Substitutions in an antibody Fv against a poplar pentatricopeptide repeat protein

The starting design was an antibody Fv placed against the helices and adjoining loops of a pentatricopeptide repeat-containing protein from Populus. All structures and binding effects described here were predicted by computation, and none was measured.

Target: MFKWSKEITPSQVERLLIRTLKDLHKAKIIFDSASAEYSNGVRHDHTMFGLVISKLVSTNESRPAEDMLNRMREGKCRIAEEIFLSICRGYGCVRVPLDAIRIFHKMKDFRCKPTDKSYIIVFAILVEENQ

Starting design: VH: EVQLVESGGGLVKPGGSLKLSCAASGFTSSYAYESWVRQTPEKRLEWVAMIIIGSGSIYYPDSVKGRFTISRDNAKNTLYLQMSSLRSEDTAMYYCARDTVVNDKEYWGQGTLVTVSA VL: DIQMTQSPASQSASLGESVTITCLASQTINDMLAWYQQKPGKSPQLLIYAADNLDDGVPSRFSGSGSGTKFSFKISSLQAEDFVSYYCQQDFDDPLTFGGGTKLEIK

Computed backbone of the complex, before any changes:
Amino acid sequence: MFKWSKEITPSQVERLLIRTLKDLHKAKIIFDSASAEYSNGVRHDHTMFGLVISKLVSTNESRPAEDMLNRMREGKCRIAEEIFLSICRGYGCVRVPLDAIRIFHKMKDFRCKPTDKSYIIVFAILVEENQ
Amino acid sequence: EVQLVESGGGLVKPGGSLKLSCAASGFTSSYAYESWVRQTPEKRLEWVAMIIIGSGSIYYPDSVKGRFTISRDNAKNTLYLQMSSLRSEDTAMYYCARDTVVNDKEYWGQGTLVTVSA
Amino acid sequence: DIQMTQSPASQSASLGESVTITCLASQTINDMLAWYQQKPGKSPQLLIYAADNLDDGVPSRFSGSGSGTKFSFKISSLQAEDFVSYYCQQDFDDPLTFGGGTKLEIK
């Protein structure tokens, strides 16, 4: 059972989380435990979600990474373009380009405007699959 | 090949200042935990500063707070430690270290020696 | 600050023997303890993280155990290259703190 020694802040949790990401199971326990232990009005910010999403993508777990997006939306957390692109690249790596396109289109639903970078990455994913 | 190379160490008098550099190569810009760790002549290891690449979050232990400043030039992929008001107990080998989110690999430099002596 | 008490400070042993090093934390650190090896003139190298997980490329003769406040590090079948220094470190709470180290010497 994970025990916090004192009242915690997002920056303290971020430092701890980075050090535990080798073990995604433990990292998830810590991530969720911190959500329950924060004082009123304190929540994970987009940086915290970005850490977990980056790791999930790096281990080819794009669907779980997408589930984290939904948690960010439910928590009214700001979502940067790079988070969407990270997940798009993840779906490209596992050869599911339709899901990458779907994520690209989800940017509108989260009021995130794509830049030229988004179009370049999605185009690269489509070219790779059009062999 | 990933490498961290420290520089800027040397001999300095008490009350003096020194700026250490840690140049990283073989990395792309990424989210990471970077730190400075020192080893005293008695071989004790002491963590002295950290920064998260990405958020910019910084932490110092009380032993150096107010005297040391960690900073980063992201374009040069270089970590710095500005040391001021140096004391004899700051004499140590100073290592930089980097823990990356993507590779789960911890990298250390070979260290740079700082000697604080009258 | 979380204080790490590492023992012994030095240990003599022969090739092929086993040794155990202990670290005590002043408060619970869950399982967030790392073990480092340091060869003379080199930087520390991570061997074990989260109390009992070997880092990539670390020989299986190294092992760790413990949780809460008491942790052990064991080297089985000592090789010549193992007679160097070892440190524990808690990475649960800031500031990160190290044990005092153990120098392992060949008899």

Numbering runs sequentially along each chain. Antibody residues are marked heavy or light, and all others belong to the target.

The site was rich in positive charge. Heavy Tyr33, heavy Met50 and heavy Ile52 gathered around Arg15, while antibody aspartates formed salt bridges with Lys6, Arg15, Lys22, Lys26 and Lys55. The heavy chain also covered nonpolar Ile18 and Leu51, and the light chain covered Phe2 and Leu16. Each mutant was compared with the reference, the best design up to that point.

Changing heavy Ser55 to Gln made the design rank lower. The serine had hydrogen-bonded to Glu14 and rested against Thr47. A longer side chain may have fitted poorly there, but the mutant gave no reliable structure in which to check this.

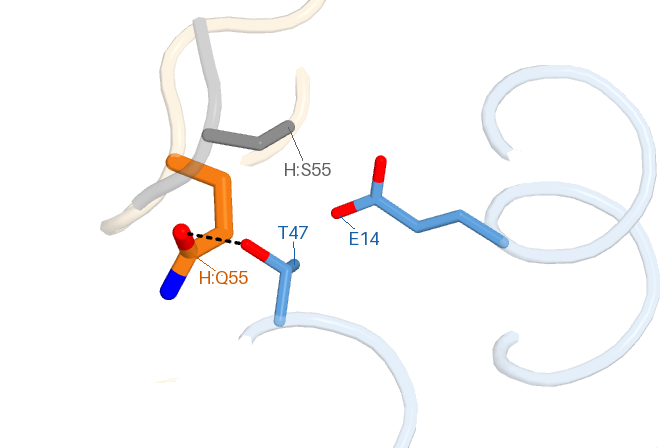
Heavy Ser55 to Gln is shown near Glu14 and Thr47, with the old side chain gray, the new one orange and target residues blue. Throughout, dashed lines are the polar contacts of just the one model drawn; a bond that most other predictions lack is treated as absent in the text.

Light Asp91 to Gln together with light Phe92 to His left the ranking about the same. Light Gln91 kept the hydrogen bond to Arg19, which came from its backbone and so needed no particular side chain. Light His92 still lay against Phe2 and added a bond to the backbone of Lys3, while light Asp93 lost its salt bridge to Lys6. Neither substitution was kept.

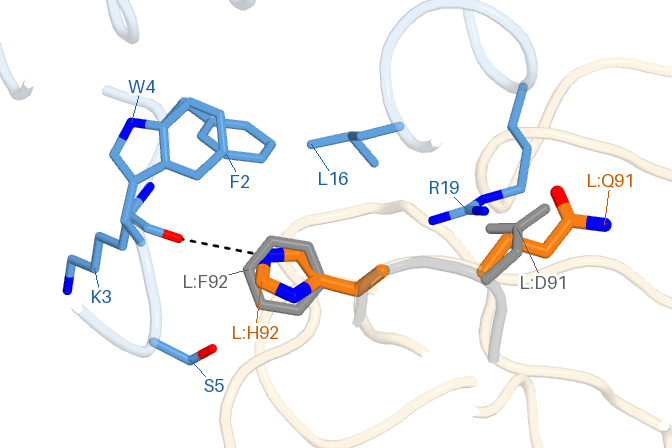
Light Phe92 to His and light Asp91 to Gln are shown with Phe2, Lys3 and Arg19.

The calculation was essentially indifferent to light Asp55 to Glu. Both acids paired with Lys22, suggesting that the flexible lysine could accommodate either length. The aspartate stayed.

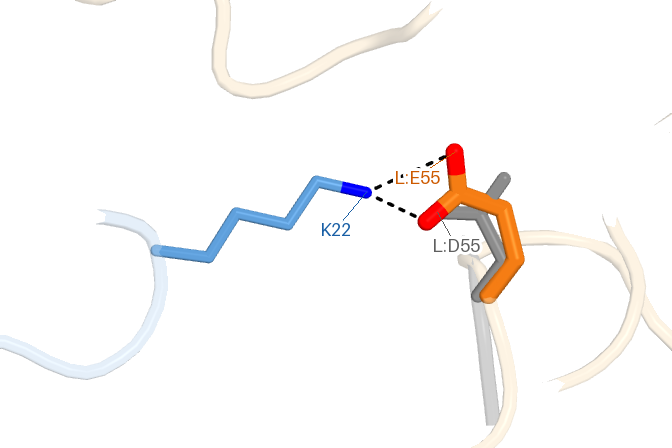
Light Asp55 to Glu is shown beside Lys22.

A mutant combining light Asp31 to Asn and light Leu96 to Ile ranked far lower. The aspartate had formed a salt bridge with Lys26, and the leucine had touched Arg19. A neutral amide cannot supply that charge pairing, but the mutant could not be placed with confidence, so the cause remained uncertain.

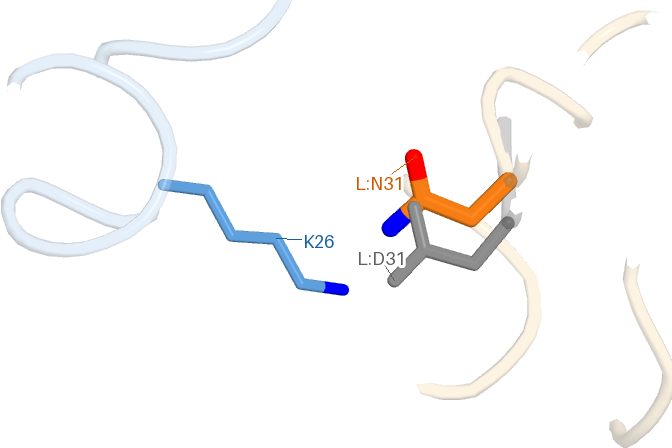
Light Asp31 to Asn is shown beside Lys26.

Heavy Ile52 to Asp with heavy Asp104 to Ile was strongly disfavored, and no dependable pose emerged. Heavy Ile52 had lain against Glu14, Arg15 and Ile18, while heavy Asp104 had contacted Lys22 and paired with Lys55. Placing an acid near Glu14 and removing one from Lys55 could each have been costly.

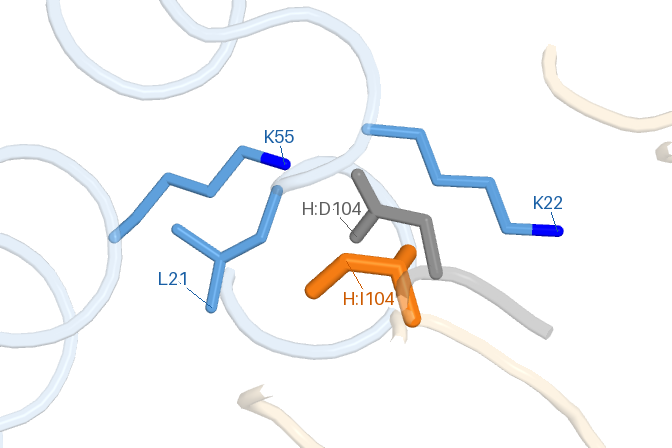
Heavy Asp104 to Ile is shown with Leu21, Lys22 and Lys55.

With heavy Tyr31 to Trp and light Leu96 to Asp, the modelled interface deteriorated. The larger ring kept contact with Leu51 but exchanged Thr47 for Gly50. The new aspartate formed salt bridges with Arg15 and Arg19, while heavy Ile52 and heavy Ser57 lost their hold on Arg15. The added charge pairs may not have repaid those losses and the cost of stripping water from an acid.

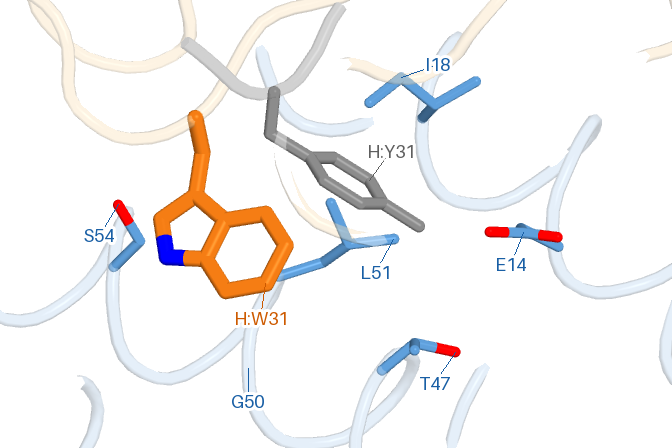
Heavy Tyr31 to Trp is shown with Thr47, Gly50 and Leu51.

Substituting heavy Met50 to Thr and light Leu96 to Tyr lowered the ranking. The original side chains had supported Arg15 and Arg19, respectively. Threonine might have left a gap, or tyrosine crowded the arginines, but the predicted arrangement was too uncertain to tell.

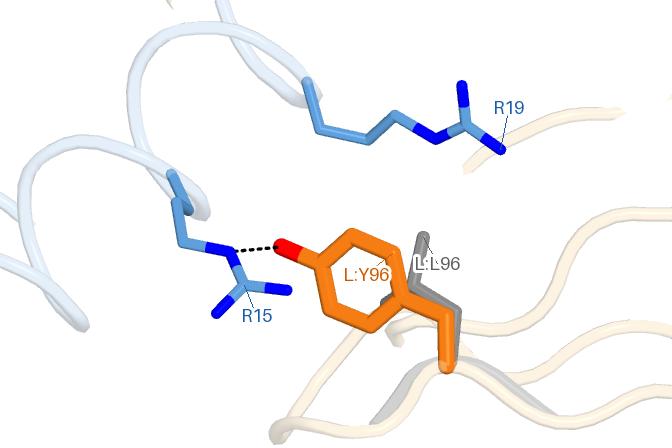
Light Leu96 to Tyr is shown with Arg15 and Arg19.

Heavy Gly54 to Arg ranked far higher and replaced the starting design as the reference. Glycine had made no consistent contact, and arginine only grazed Glu14 and Thr47. Nearby, heavy Ile52 and heavy Ser57 shifted from Arg15 to Ser11, heavy Ser55 lost its bond to Glu14, and heavy Tyr31 reached target Ser54. The arginine's own contacts did not explain so large a gain. Attraction to Glu14 or a resettling of the loop may have contributed.

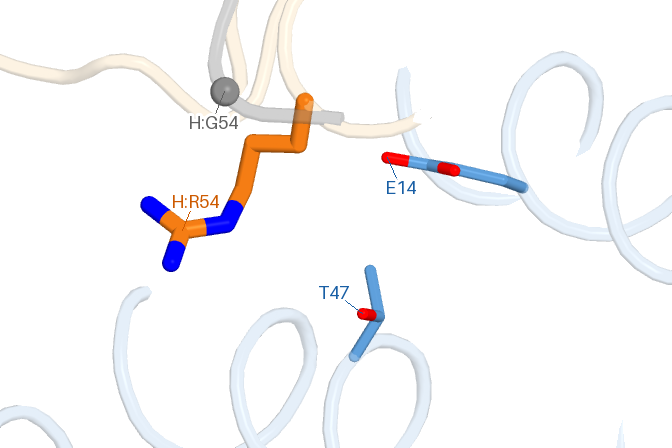
Heavy Gly54 to Arg is shown near Glu14 and Thr47.

Light Asp55 to Tyr plus light Asp93 to Leu was disfavored by the calculation. Tyrosine leaned on Lys22 without replacing the salt bridge. Leucine merely brushed Ser5 and Arg15, giving up a salt bridge to Lys6 and hydrogen bonds to Ser5 and Gln12. Removing two acids that faced lysines probably accounted for the decline.

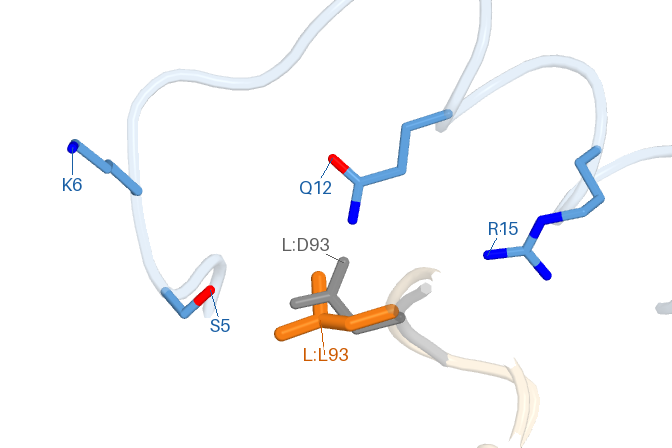
Light Asp93 to Leu is shown with Ser5, Lys6, Gln12 and Arg15.

On its own, light Leu96 to Ile made little difference and was not retained. Isoleucine sat against Arg15, which leucine had scarcely reached in this reference. This tolerance pointed to light Asp31 to Asn as the likelier cause of their earlier joint decline, although the reference had since changed.

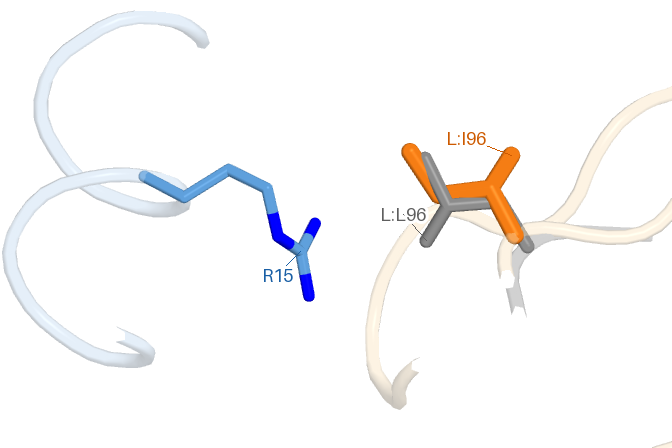
Light Leu96 to Ile is shown beside Arg15.

When heavy Val101 to Ser was paired with light Asp94 to Glu, the modelled interface improved, and both were carried forward. Valine had contacted Ile18, Leu21, Leu51 and Lys55, whereas serine only skimmed Ile18. The longer acid traded a salt bridge with Lys6 for one with Arg15, while its backbone hydrogen-bonded to Lys6. Heavy Ile52 also regained Arg15. Better engagement of that arginine may have outweighed the lost packing, but neither substitution was tested alone.

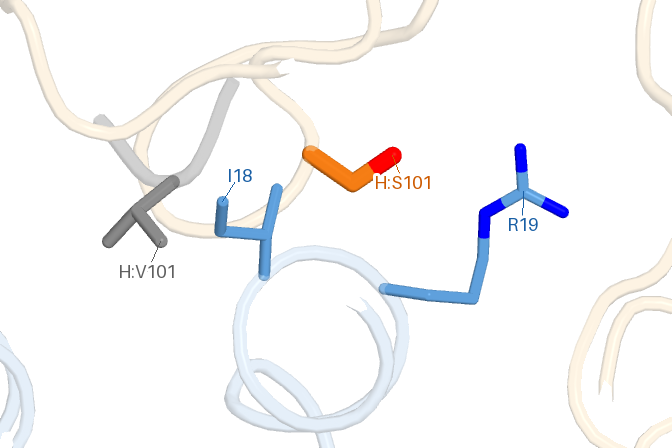
Heavy Val101 to Ser is shown near Ile18 and Arg19, with the old binder laid onto the new pose.

Light Asp91 to Asn with light Phe92 to Leu ranked about level with the reference, which stayed in place. Asparagine kept a backbone bond to Arg15 but lost the salt bridge the aspartate now made with Arg19. Leucine retained Phe2 and the backbone bonds to Gln12 and Arg15, while releasing Trp4 and Leu16. New contacts, including light Met32 against Phe2, may have compensated.

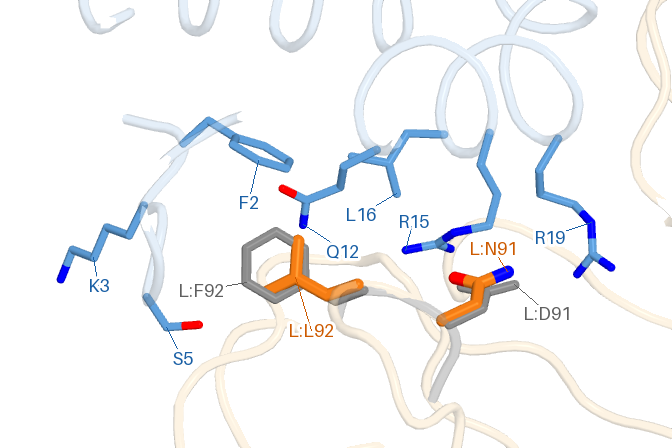
Light Phe92 to Leu and light Asp91 to Asn are shown with Phe2, Gln12, Arg15 and Arg19.

The mutant bearing heavy Arg54 to Asn and light Ala50 to Glu ranked lower. Arginine had rested on Thr47, whereas asparagine made only glancing contact there and at Glu14. The glutamate remained against Lys26 but lost alanine's backbone bond to it and came close to Asp23. Repulsion between the acids, loss of the arginine, or both could explain the result.

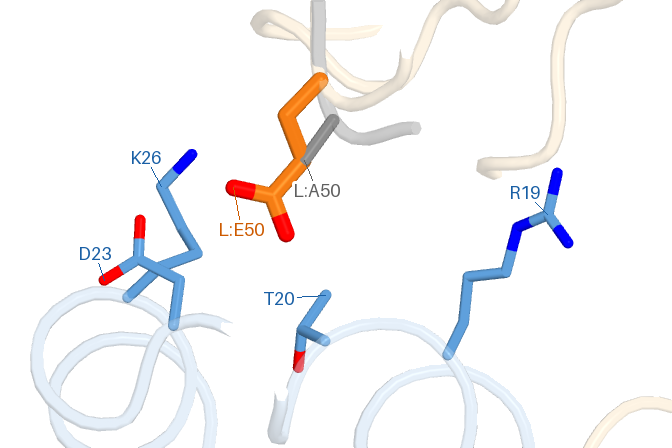
Light Ala50 to Glu is shown with Asp23 and Lys26.

Heavy Tyr31 to Ile combined with light Phe92 to Leu was favored and became the reference. Tyrosine had by then touched only Leu51, while isoleucine reached Ile18, Thr47 and Leu51, a largely nonpolar patch suited to a branched hydrocarbon. Leucine again kept Phe2 and its backbone bonds but gave up Trp4 and Leu16, and light Met32 joined it on Phe2. The leucine's earlier appearance in a neutral pair hinted that isoleucine mattered more, without establishing it.

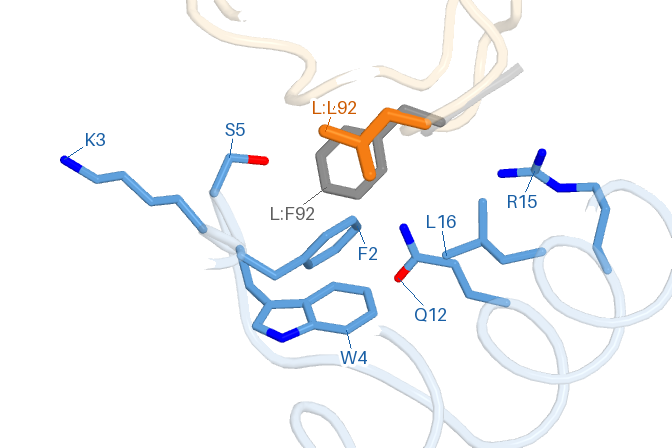
Light Phe92 to Leu is shown with Phe2, Trp4, Gln12, Arg15 and Leu16.

After heavy Ser57 to Gly and light Asp93 to Glu, the ranking hardly moved, and neither was adopted. Glycine lacked the hydroxyl that had bonded to Ser11. Glutamate held Ser5 and Lys6 but lost Gln12. A restored hydrogen bond from heavy Ser55 to Glu14 may have offset part of the loss.

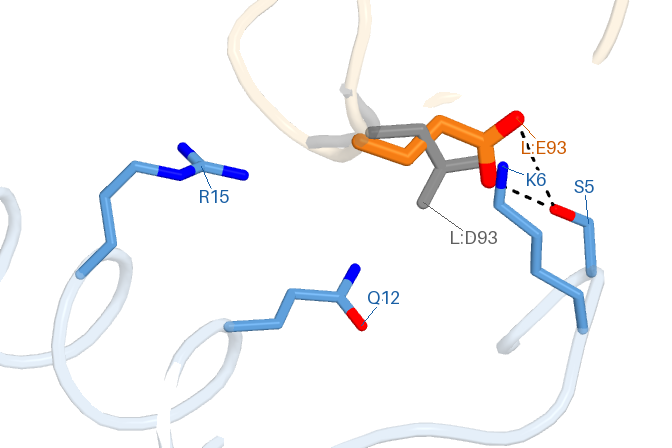
Light Asp93 to Glu is shown with Ser5, Lys6 and Gln12.

The best design overall carried heavy Tyr31 to Ile, heavy Gly54 to Arg, heavy Val101 to Ser, light Phe92 to Leu and light Asp94 to Glu. It ranked far above the start, and its interface was predicted with confidence.

Final design: VH: EVQLVESGGGLVKPGGSLKLSCAASGFTSSIAYESWVRQTPEKRLEWVAMIIIRSGSIYYPDSVKGRFTISRDNAKNTLYLQMSSLRSEDTAMYYCARDTSVNDKEYWGQGTLVTVSA VL: DIQMTQSPASQSASLGESVTITCLASQTINDMLAWYQQKPGKSPQLLIYAADNLDDGVPSRFSGSGSGTKFSFKISSLQAEDFVSYYCQQDLDEPLTFGGGTKLEIK

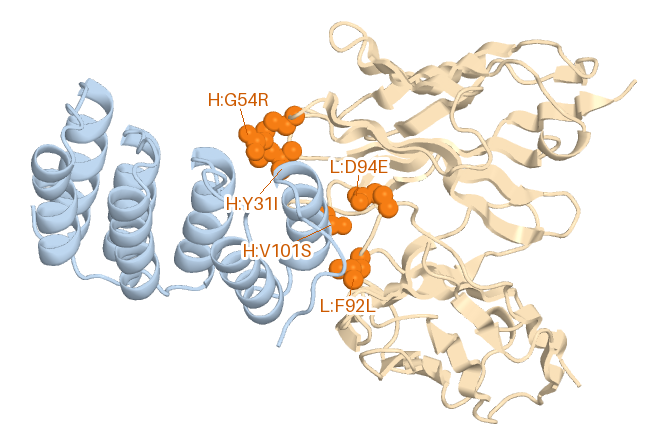
The final complex is shown with the target pale blue, the binder pale orange and the side chains that differ from the start as orange spheres.

Against this target, the predictions favored acids facing the basic residues. In the final model, light Glu94 met Arg15, while heavy Asp99, heavy Glu106 and light Asp91 surrounded Arg19. Light Asp55 and light Asp56 paired with Lys22, and light Asp52 with Lys26. Either acid appeared acceptable at light positions 55 and 93. The acidic patch called for the opposite charge: heavy Arg54, the only gain traced to a single substitution, ultimately bridged Glu14 and Asp45, with a small serine beside it at heavy position 55.

Medium-sized nonpolar side chains supplied much of the favored packing, with heavy Ile31 on Ile18 and Leu51, heavy Met50 and heavy Ile52 along Arg15, and light Met32 and light Leu92 on Phe2. The predictions argued against glutamine at heavy position 55. Less certainly, because the substitutions came in pairs, they also argued against removing acids that faced lysines, adding acids near Glu14 or Asp23, and putting aspartate or tyrosine at light position 96, where leucine or isoleucine served.